A methionine on one of the target's helices sat among several side chains of the starting nanobody, in a site made up of helical surface and short loops. The target was an XRE family transcriptional regulator from Burkholderiales, or possibly one domain of it. Every structure and every effect on binding described here was computed, and none was measured.

The target sequence was: MQSSRLNPPAQKDLRRAFAEAIVERRNELAVSQEMLAEACDLSVSYVSLLERGQRNLTVYSAAKLAAALGMQTSQLVLLAEAKLKNLKRQ

The starting nanobody was: EVQLVESGGGLVQPGGSLRLSCAASGRTSSIYLMGWFRQAPGQEREFVALIFVGNGVTDYSDSAKGRFTISRDNAKNTVYLQMNSLKPEDTGVYFCAANLYGSPKPYYWGQGTQVTVSS

Predicted complex (target, then binder):
């Protein structure tokens, strides 16, 4: 059983991983939360909550955020997965 | 990839004005975001102004707001920075930056153009 099952990340860790990925990429671009929200047609408060790990990211919102950050959706997911590995340190 | 060439830098007295230009060439159809950063000796490169190519949304650093204006000529793939009311603390090398959609790099950079504000 354990050897054949995936160990999915905790919801809190996944939220934090995506939050960190978005913050990192936005800071690399020097894009403000306000500028990002306007580019995505999302509210600034929603972007802020995502960056604090306080909201689940829908696939569609992830696609909009990735595009505004100059990335394919898959690239944002890969960045988040890298953050997730760091959060799961033993 | 993309090449960025800045021009328009120079020596100016406090209170003066300069207009910087950045011409992009190469894979310009993928450019999504352009802007200006600056670096004084011994300091980290800092954000000055950004513009989204598609919708023209802009943002400015606190030090640039009200004095600097970023604009873009989409037909020429050229971005401008109009700098007014220049102060000695604006002195530094000004770098053009462009983000290409899907690129692993956050920005491609130009060579920089020197701006010196001094009496």
């Amino acid at each position: 059983m354990q050897s054949s099952r995936l160990n999915p990340p905790a919801q809190k860790d996944l939220r934090r991983a995506f939050a960190e990925a978005i913050v990192e990429r936005r800071n690399e671009l020097a894009v403000s939360q306000e500028m990002l929200a306007e580019a995505c047609d999302l509210s600034v408060s929603y972007v802020s909550l995502l960056e604090r790990g306080q909201r689940n990211l829908t696939v569609y919102s992830a696609a909009k955020l990735a595009a505004a950050l100059g990335m394919q959706t898959s690239q944002l997911v890969l960045l988040a997965e890298a953050k997730l590995k760091n959060l799961k340190r033993q | 990839e993309v090449q960025l060439v800045e021009s328009g830098g120079g020596l100016v007295q406090p209170g003066g004005s300069l207009r910087l230009s950045c011409a992009a060439s190469g894979r310009t159809s993928s450019i999504y975001l352009m802007g200006w950063f600056r670096q004084a000796p011994g300091q980290e490169r800092e954000f000055v102004a950004l513009i989204f190519v598609g919708n023209g949304v802009t943002d400015y650093s606190d030090s640039a707001k009200g004095r600097f204006t970023i604009s873009r000529d989409n037909a020429k793939n050229t971005v401008y920075l109009q700098m007014n009311s220049l102060k000695p603390e604006d002195t530094g090398v000004y770098f053009c930056a462009a983000n290409l959609y899907g690129s692993p790099k956050p920005y491609y950079w130009g060579q920089g153009t020197q701006v010196t504000v001094s009496s």

Numbering runs sequentially along each chain and follows no antibody scheme. The methionine was target M35, and the binder's CDR2 gathered around it with L50, F52, V57 and D59, the last also hydrogen bonding to target S32. Nearby, target L29 was covered by binder L33, N99 and Y107, and target A30 by the framework's F37 and F47. Binder Y32 reached target A67 and A68, while Y101 and G102 of CDR3 ran along the target's G70 to Q72 loop. Each mutant was made from the best design so far, which I call the template.

The first mutant combined V57->I in CDR2 with Y101->V in CDR3. As far as binding the target went, the pair was predicted to be strongly detrimental. In the template, V57 lay against target M35 and E38, while Y101 covered G70, M71 and Q72 and hydrogen bonded to the M71 backbone. The mutant could not be placed reliably, so there were no new contacts to read. Losing the tyrosine was the more drastic change, but this mutant alone could not apportion the blame.

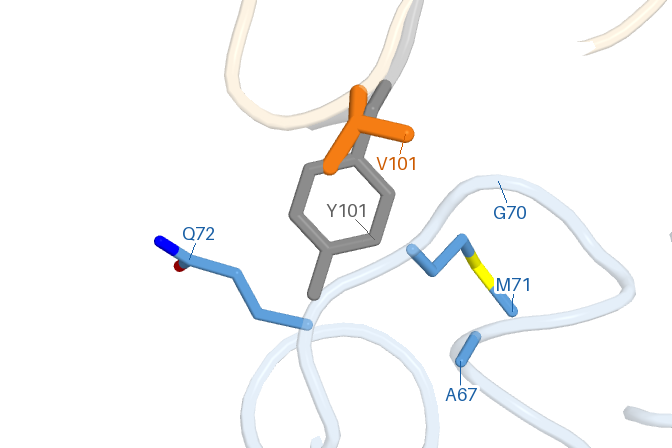
Y101->V laid onto the earlier pose beside target A67, G70, M71 and Q72, with the old side chain gray, the new one orange and the target's residues blue. Throughout, dashed lines are the polar contacts of just the one model drawn; a bond that most other predictions lack is treated as absent in the text.

Next came L33->M in CDR1 together with Y107->S in CDR3. Versus the template, this mutant was predicted to bind far worse, and it had no dependable pose. Both original residues touched target L29, and Y107 also hydrogen bonded to its backbone. A more flexible methionine and a much smaller serine may have left that leucine poorly covered, though the two effects could not be separated.

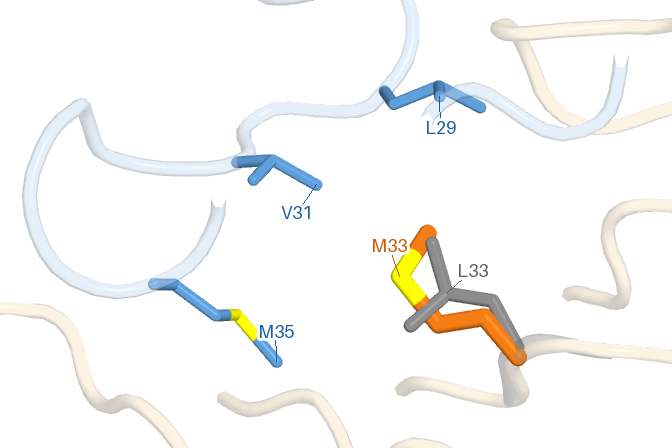
L33->M laid onto the earlier pose, with target L29, V31 and M35.

The G102->S mutant, altered in CDR3, was modelled as neither a stronger nor a weaker binder. G102 made a main-chain to main-chain hydrogen bond with target G70, and its backbone also bonded to Q75. Serine kept the same arrangement. These bonds need no side chain, which probably explains why adding a small one mattered so little. The template stayed as it was.

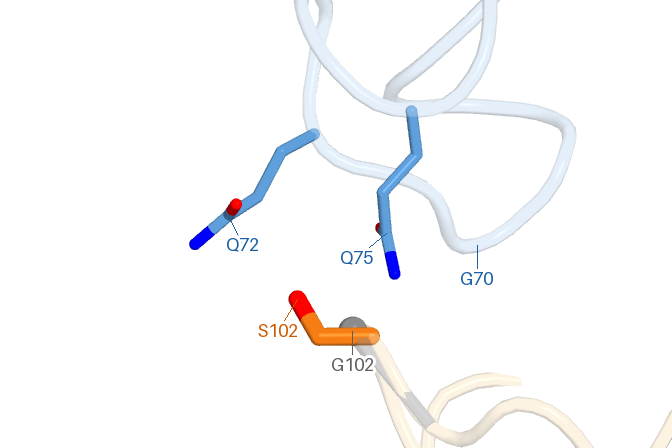
G102->S, with target G70, Q72 and Q75.

For binding to the target, L50->H in CDR2 was predicted to be severely detrimental. The leucine lay against target A30, V31 and M35, a wholly nonpolar group of side chains. With histidine, no trustworthy complex emerged. A flat, polar ring would plausibly fit that surface badly and find no side chain there to satisfy its nitrogens.

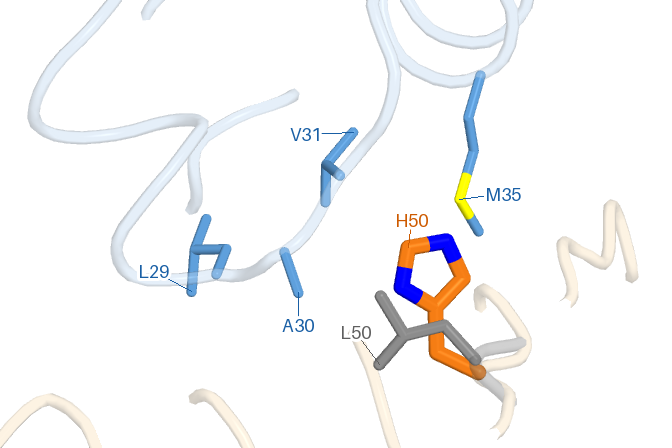
L50->H laid onto the earlier pose, with target L29, A30, V31 and M35.

As far as predicted binding went, Y101->W was detrimental. Tryptophan still lay across target G70, M71 and Q72, as the tyrosine had, but the hydrogen bond to the M71 backbone was gone. Its ring nitrogen sits in a different place from a tyrosine hydroxyl, and I took the result to mean that covering this loop was only part of the tyrosine's job.

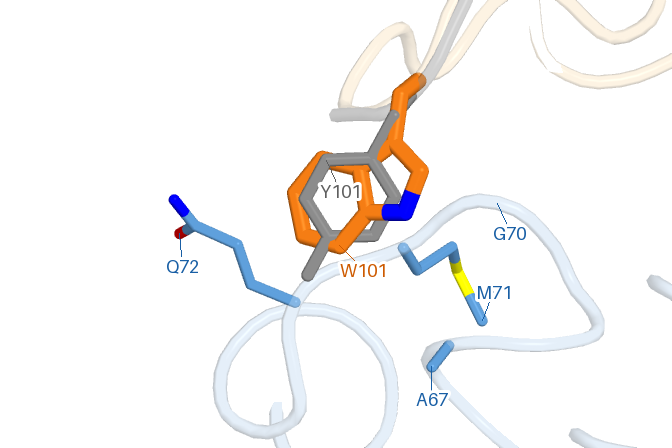
Y101->W, with target A67, G70, M71 and Q72.

Compared with the template, Y101->F was expected to bind far worse. This edit removed only the hydroxyl, the group able to bond to the target's M71 backbone, yet the binder could no longer be positioned with any confidence. That pointed again to the hydrogen bond. Tryptophan had lacked it too and suffered less, perhaps because its larger surface partly compensated.

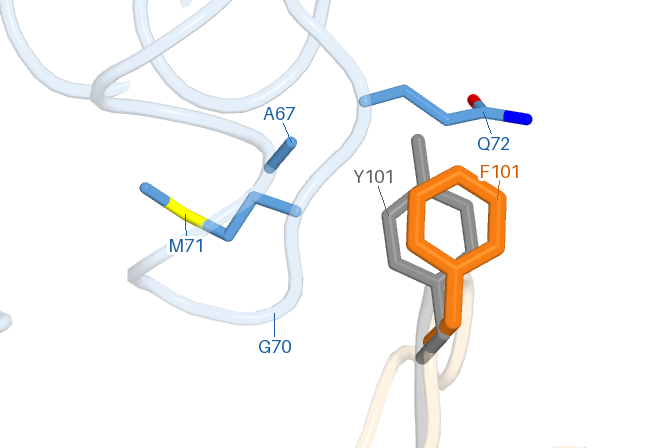
Y101->F laid onto the earlier pose, with target A67, G70, M71 and Q72.

A mutant carrying Y32->F in CDR1 and Y101->P was then built from the template. It was computed to be the weaker binder, and its placement was uncertain. Y32 had touched target A67 and A68 and bonded to the A67 backbone, so both edits took away a hydroxyl aimed at the target's main chain. Proline also removed the ring at 101 and would constrain CDR3. Neither edit could be judged separately, and I would not read much into the loss being milder than with Y101->F.

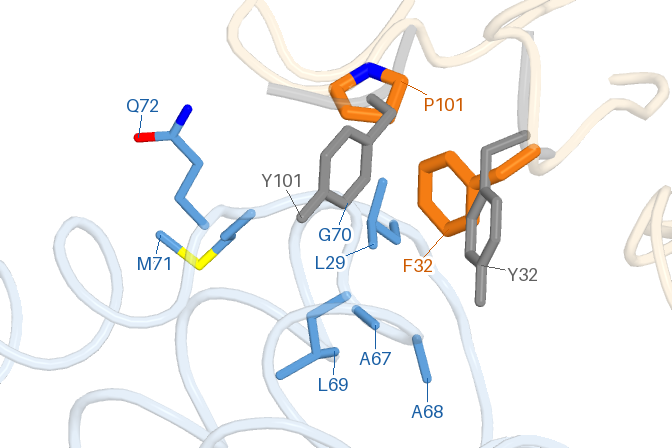
Y32->F and Y101->P, with target L29 and the stretch from A67 to Q72.

For binding to the target, Y101->V by itself was predicted to be highly detrimental, and again no reliable pose was found. Valine has neither the reach to cover target G70 through Q72 nor a group to bond with the M71 backbone. This edit was therefore enough to account for the first mutant's result, leaving the effect of V57->I open.

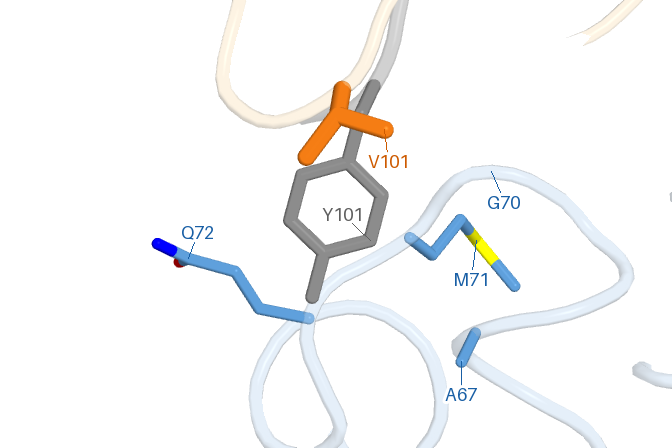
Y101->V laid onto the earlier pose, with target A67, G70, M71 and Q72.

The next mutant paired V57->I with Y107->F. As far as binding the target went, the combination was predicted to be beneficial. Where the valine had touched target M35 and E38, the isoleucine touched E38 and A39, a little further along the same helix. F107 stayed against target L29 but gave up the tyrosine's bond to its backbone. The extra carbon at 57 may have improved the fit, although the pair did not reveal which edit helped. Both were carried forward in the new template.

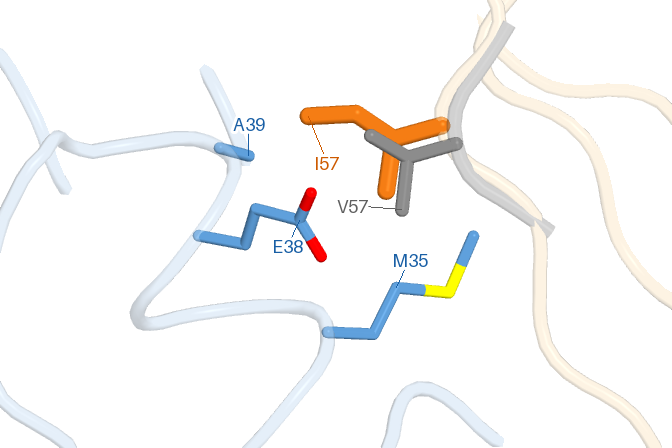
V57->I, with target M35, E38 and A39.

Versus that template, S103->E in CDR3 was predicted to bind better. The serine had only grazed target R25 and G70. In the mutant, the backbone of E103 hydrogen bonded to R25, and so did that of its neighbour P104. A glutamate near an arginine suggests a salt bridge, but the modelled bonds came from the main chain. My inference was that the edit helped this part of CDR3 settle against R25, possibly aided by longer-range charge attraction. E103 joined the template.

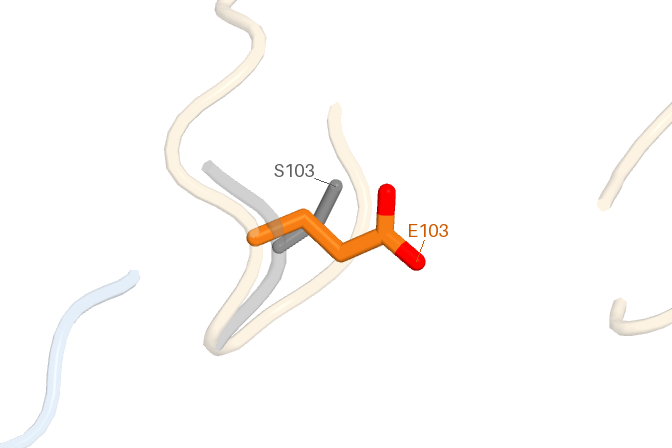
S103->E, with no target residue close enough to be drawn.

Y101->V was then built into this updated template, and the mutant was modelled as much the weaker binder. This time there was a pose to inspect. The valine just brushed target G70, having lost M71, Q72 and the hydrogen bond. Binder E103 and P104 also let go of target R25, and I57 lost a contact with M35 that it made in this template. The tyrosine seemed to steady the interface well beyond its own neighbours.

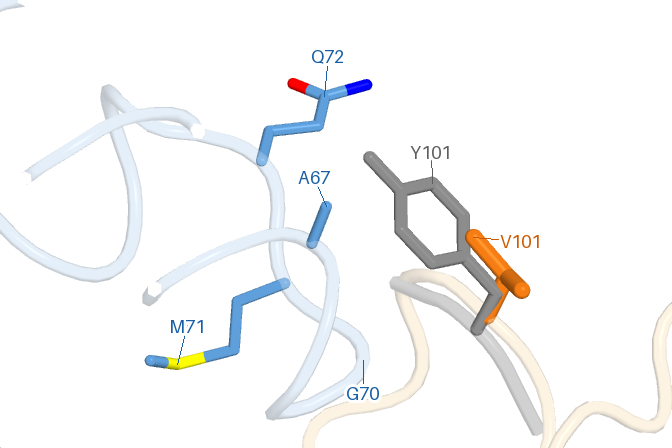
Y101->V, with target A67, G70, M71 and Q72.

For binding to the target, L50->V was computed to be strongly detrimental. The shorter side chain kept target M35 but no longer reached A30 or V31. Binder F52 picked up a contact with V31, while I57 lost A39 and Y101 lost Q72. Being nonpolar was evidently not enough at 50. The leucine's length probably filled a space that otherwise let the binder shift.

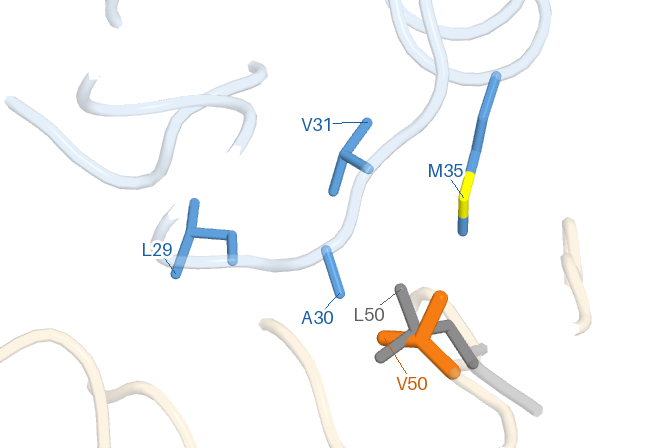
L50->V, with target L29, A30, V31 and M35.

As far as predicted binding went, I57->F was also very detrimental. The template's isoleucine lay against target M35, E38 and A39, whereas the phenylalanine touched only E38. The larger residue thus reached less of the helix, presumably because a rigid ring could not nestle where a compact, branched side chain did.

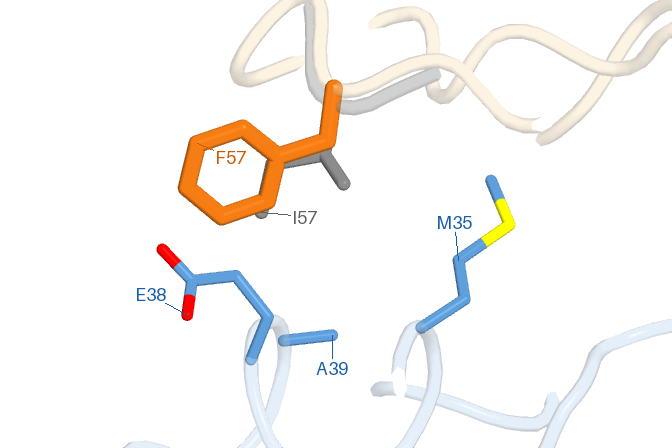
I57->F, with target M35, E38 and A39.

Against the template, L50->F was expected to bind far worse. No credible pose was obtained to compare with the leucine's seat on target A30, V31 and M35. With histidine, valine and phenylalanine all faring so poorly, the simplest reading was that this spot selected for shape as well as greasiness, with valine too short and the rings too bulky or too flat.

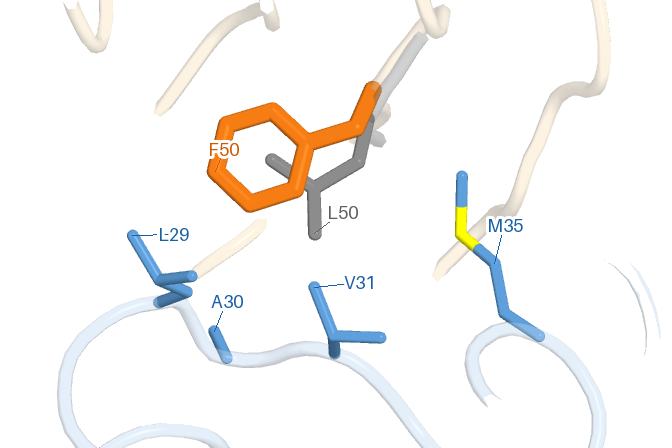
L50->F laid onto the earlier pose, with target L29, A30, V31 and M35.

The N99->M mutant, changed at the start of CDR3, was predicted to be by far the weaker binder. Methionine touched target L29 just as the asparagine had, and a nonpolar residue might seem the better partner for a leucine. However, the backbone bonds from binder E103 and P104 to target R25 disappeared. The longer side chain may have pushed the loop out of position.

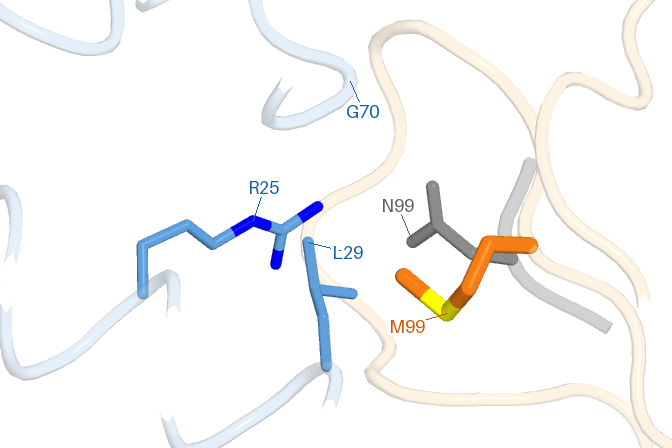
N99->M, with target R25, L29 and G70.

For binding to the target, N99->S was predicted to be beneficial. The serine made only glancing contact with target L29, less than the asparagine had, and binder Y32 lost its contact with A68. The contacts therefore did not explain the gain. One possibility, consistent with the methionine result, is that space here was tight and a small residue let CDR3 sit more comfortably. S99 was carried forward.

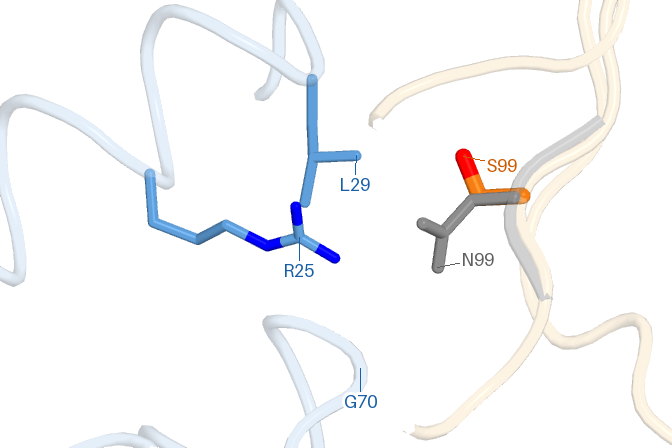
N99->S, with target R25, L29 and G70.

As far as binding the target went, S99->R was computed to be severely detrimental. In place of a serine that hardly reached target L29, it put a long, positively charged side chain, and the complex could not be modelled with confidence. Crowding would fit the other results at this position, and repulsion from the nearby target R25 may have added to it.

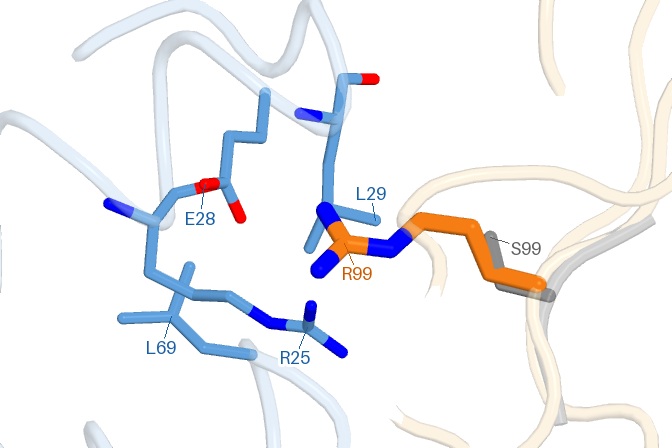
S99->R laid onto the earlier pose, with target R25, E28, L29 and L69.

Versus the template, I51->S in CDR2 was predicted to bind about equally well. Both the isoleucine and the serine merely skimmed target M35. Although it lies between L50 and F52, this position normally points into the nanobody's own core, which would explain the indifference without making the edit harmless to the fold. The template kept I51.

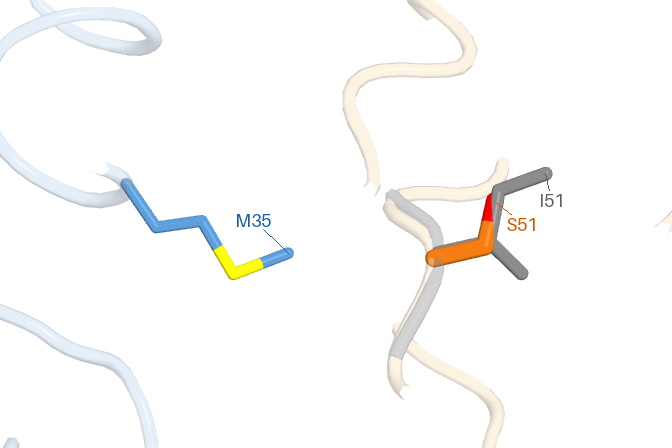
I51->S, with target M35.

The F107->Y mutant put the original tyrosine back, and it was modelled as neither stronger nor weaker than the template. The ring stayed against target L29, and the hydrogen bond to the L29 backbone returned with no clear benefit. This suggested that the earlier gain from V57->I with Y107->F came mainly from the isoleucine, though the background had changed since then. F107 was retained.

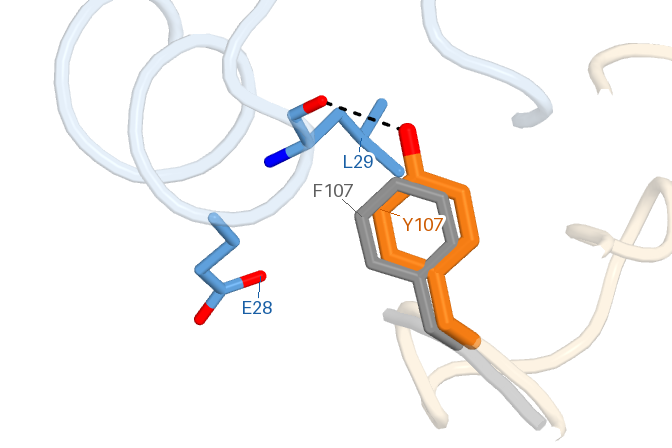
F107->Y, with target E28 and L29.

The best design overall carried V57->I, N99->S, S103->E and Y107->F. It was predicted to bind far better than the starting nanobody, and its interface was modelled with confidence.

Its sequence was: EVQLVESGGGLVQPGGSLRLSCAASGRTSSIYLMGWFRQAPGQEREFVALIFVGNGITDYSDSAKGRFTISRDNAKNTVYLQMNSLKPEDTGVYFCAASLYGEPKPFYWGQGTQVTVSS

In this model, binder Y101 hydrogen bonded to the backbone of target Q72 as well as M71. Y32 had moved to lie against target L69 and G70, bonding to the L69 backbone, and F52 touched V31, M35 and A39.

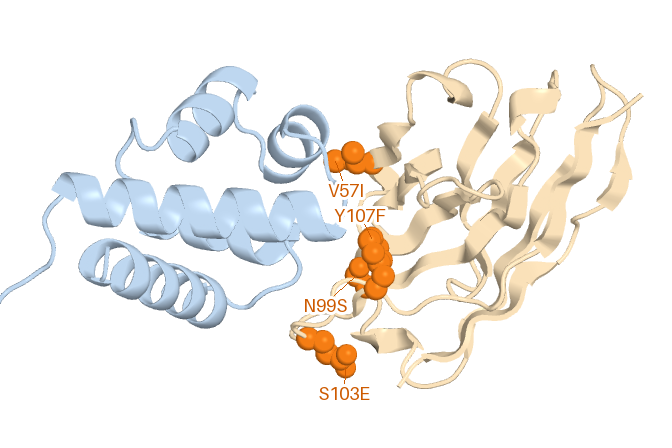
The whole final complex, with the target pale blue, the binder pale orange and the side chains that differ from the start as orange spheres.

Taken together, the predictions favored a binder that fitted the target's nonpolar patch closely while hydrogen bonding to the neighbouring loop. They called for tyrosine at binder position 101, its ring over target G70 to Q72 and its hydroxyl on the backbone, and for leucine at 50, spanning target A30, V31 and M35. They preferred a branched aliphatic residue at 57, probably isoleucine, a small serine at 99, and glutamate at 103, where the CDR3 backbone met target R25. Either phenylalanine or tyrosine served at 107 against target L29, and serine was tolerated at 51 and 102. Binder Y32, L33, F37, F47, F52, D59 and P106 also lined the interface but were never tested singly. What the predictions argued against was replacing Y101, even with another aromatic, shortening L50, putting a ring at 50 or 57, or crowding 99 with a long side chain.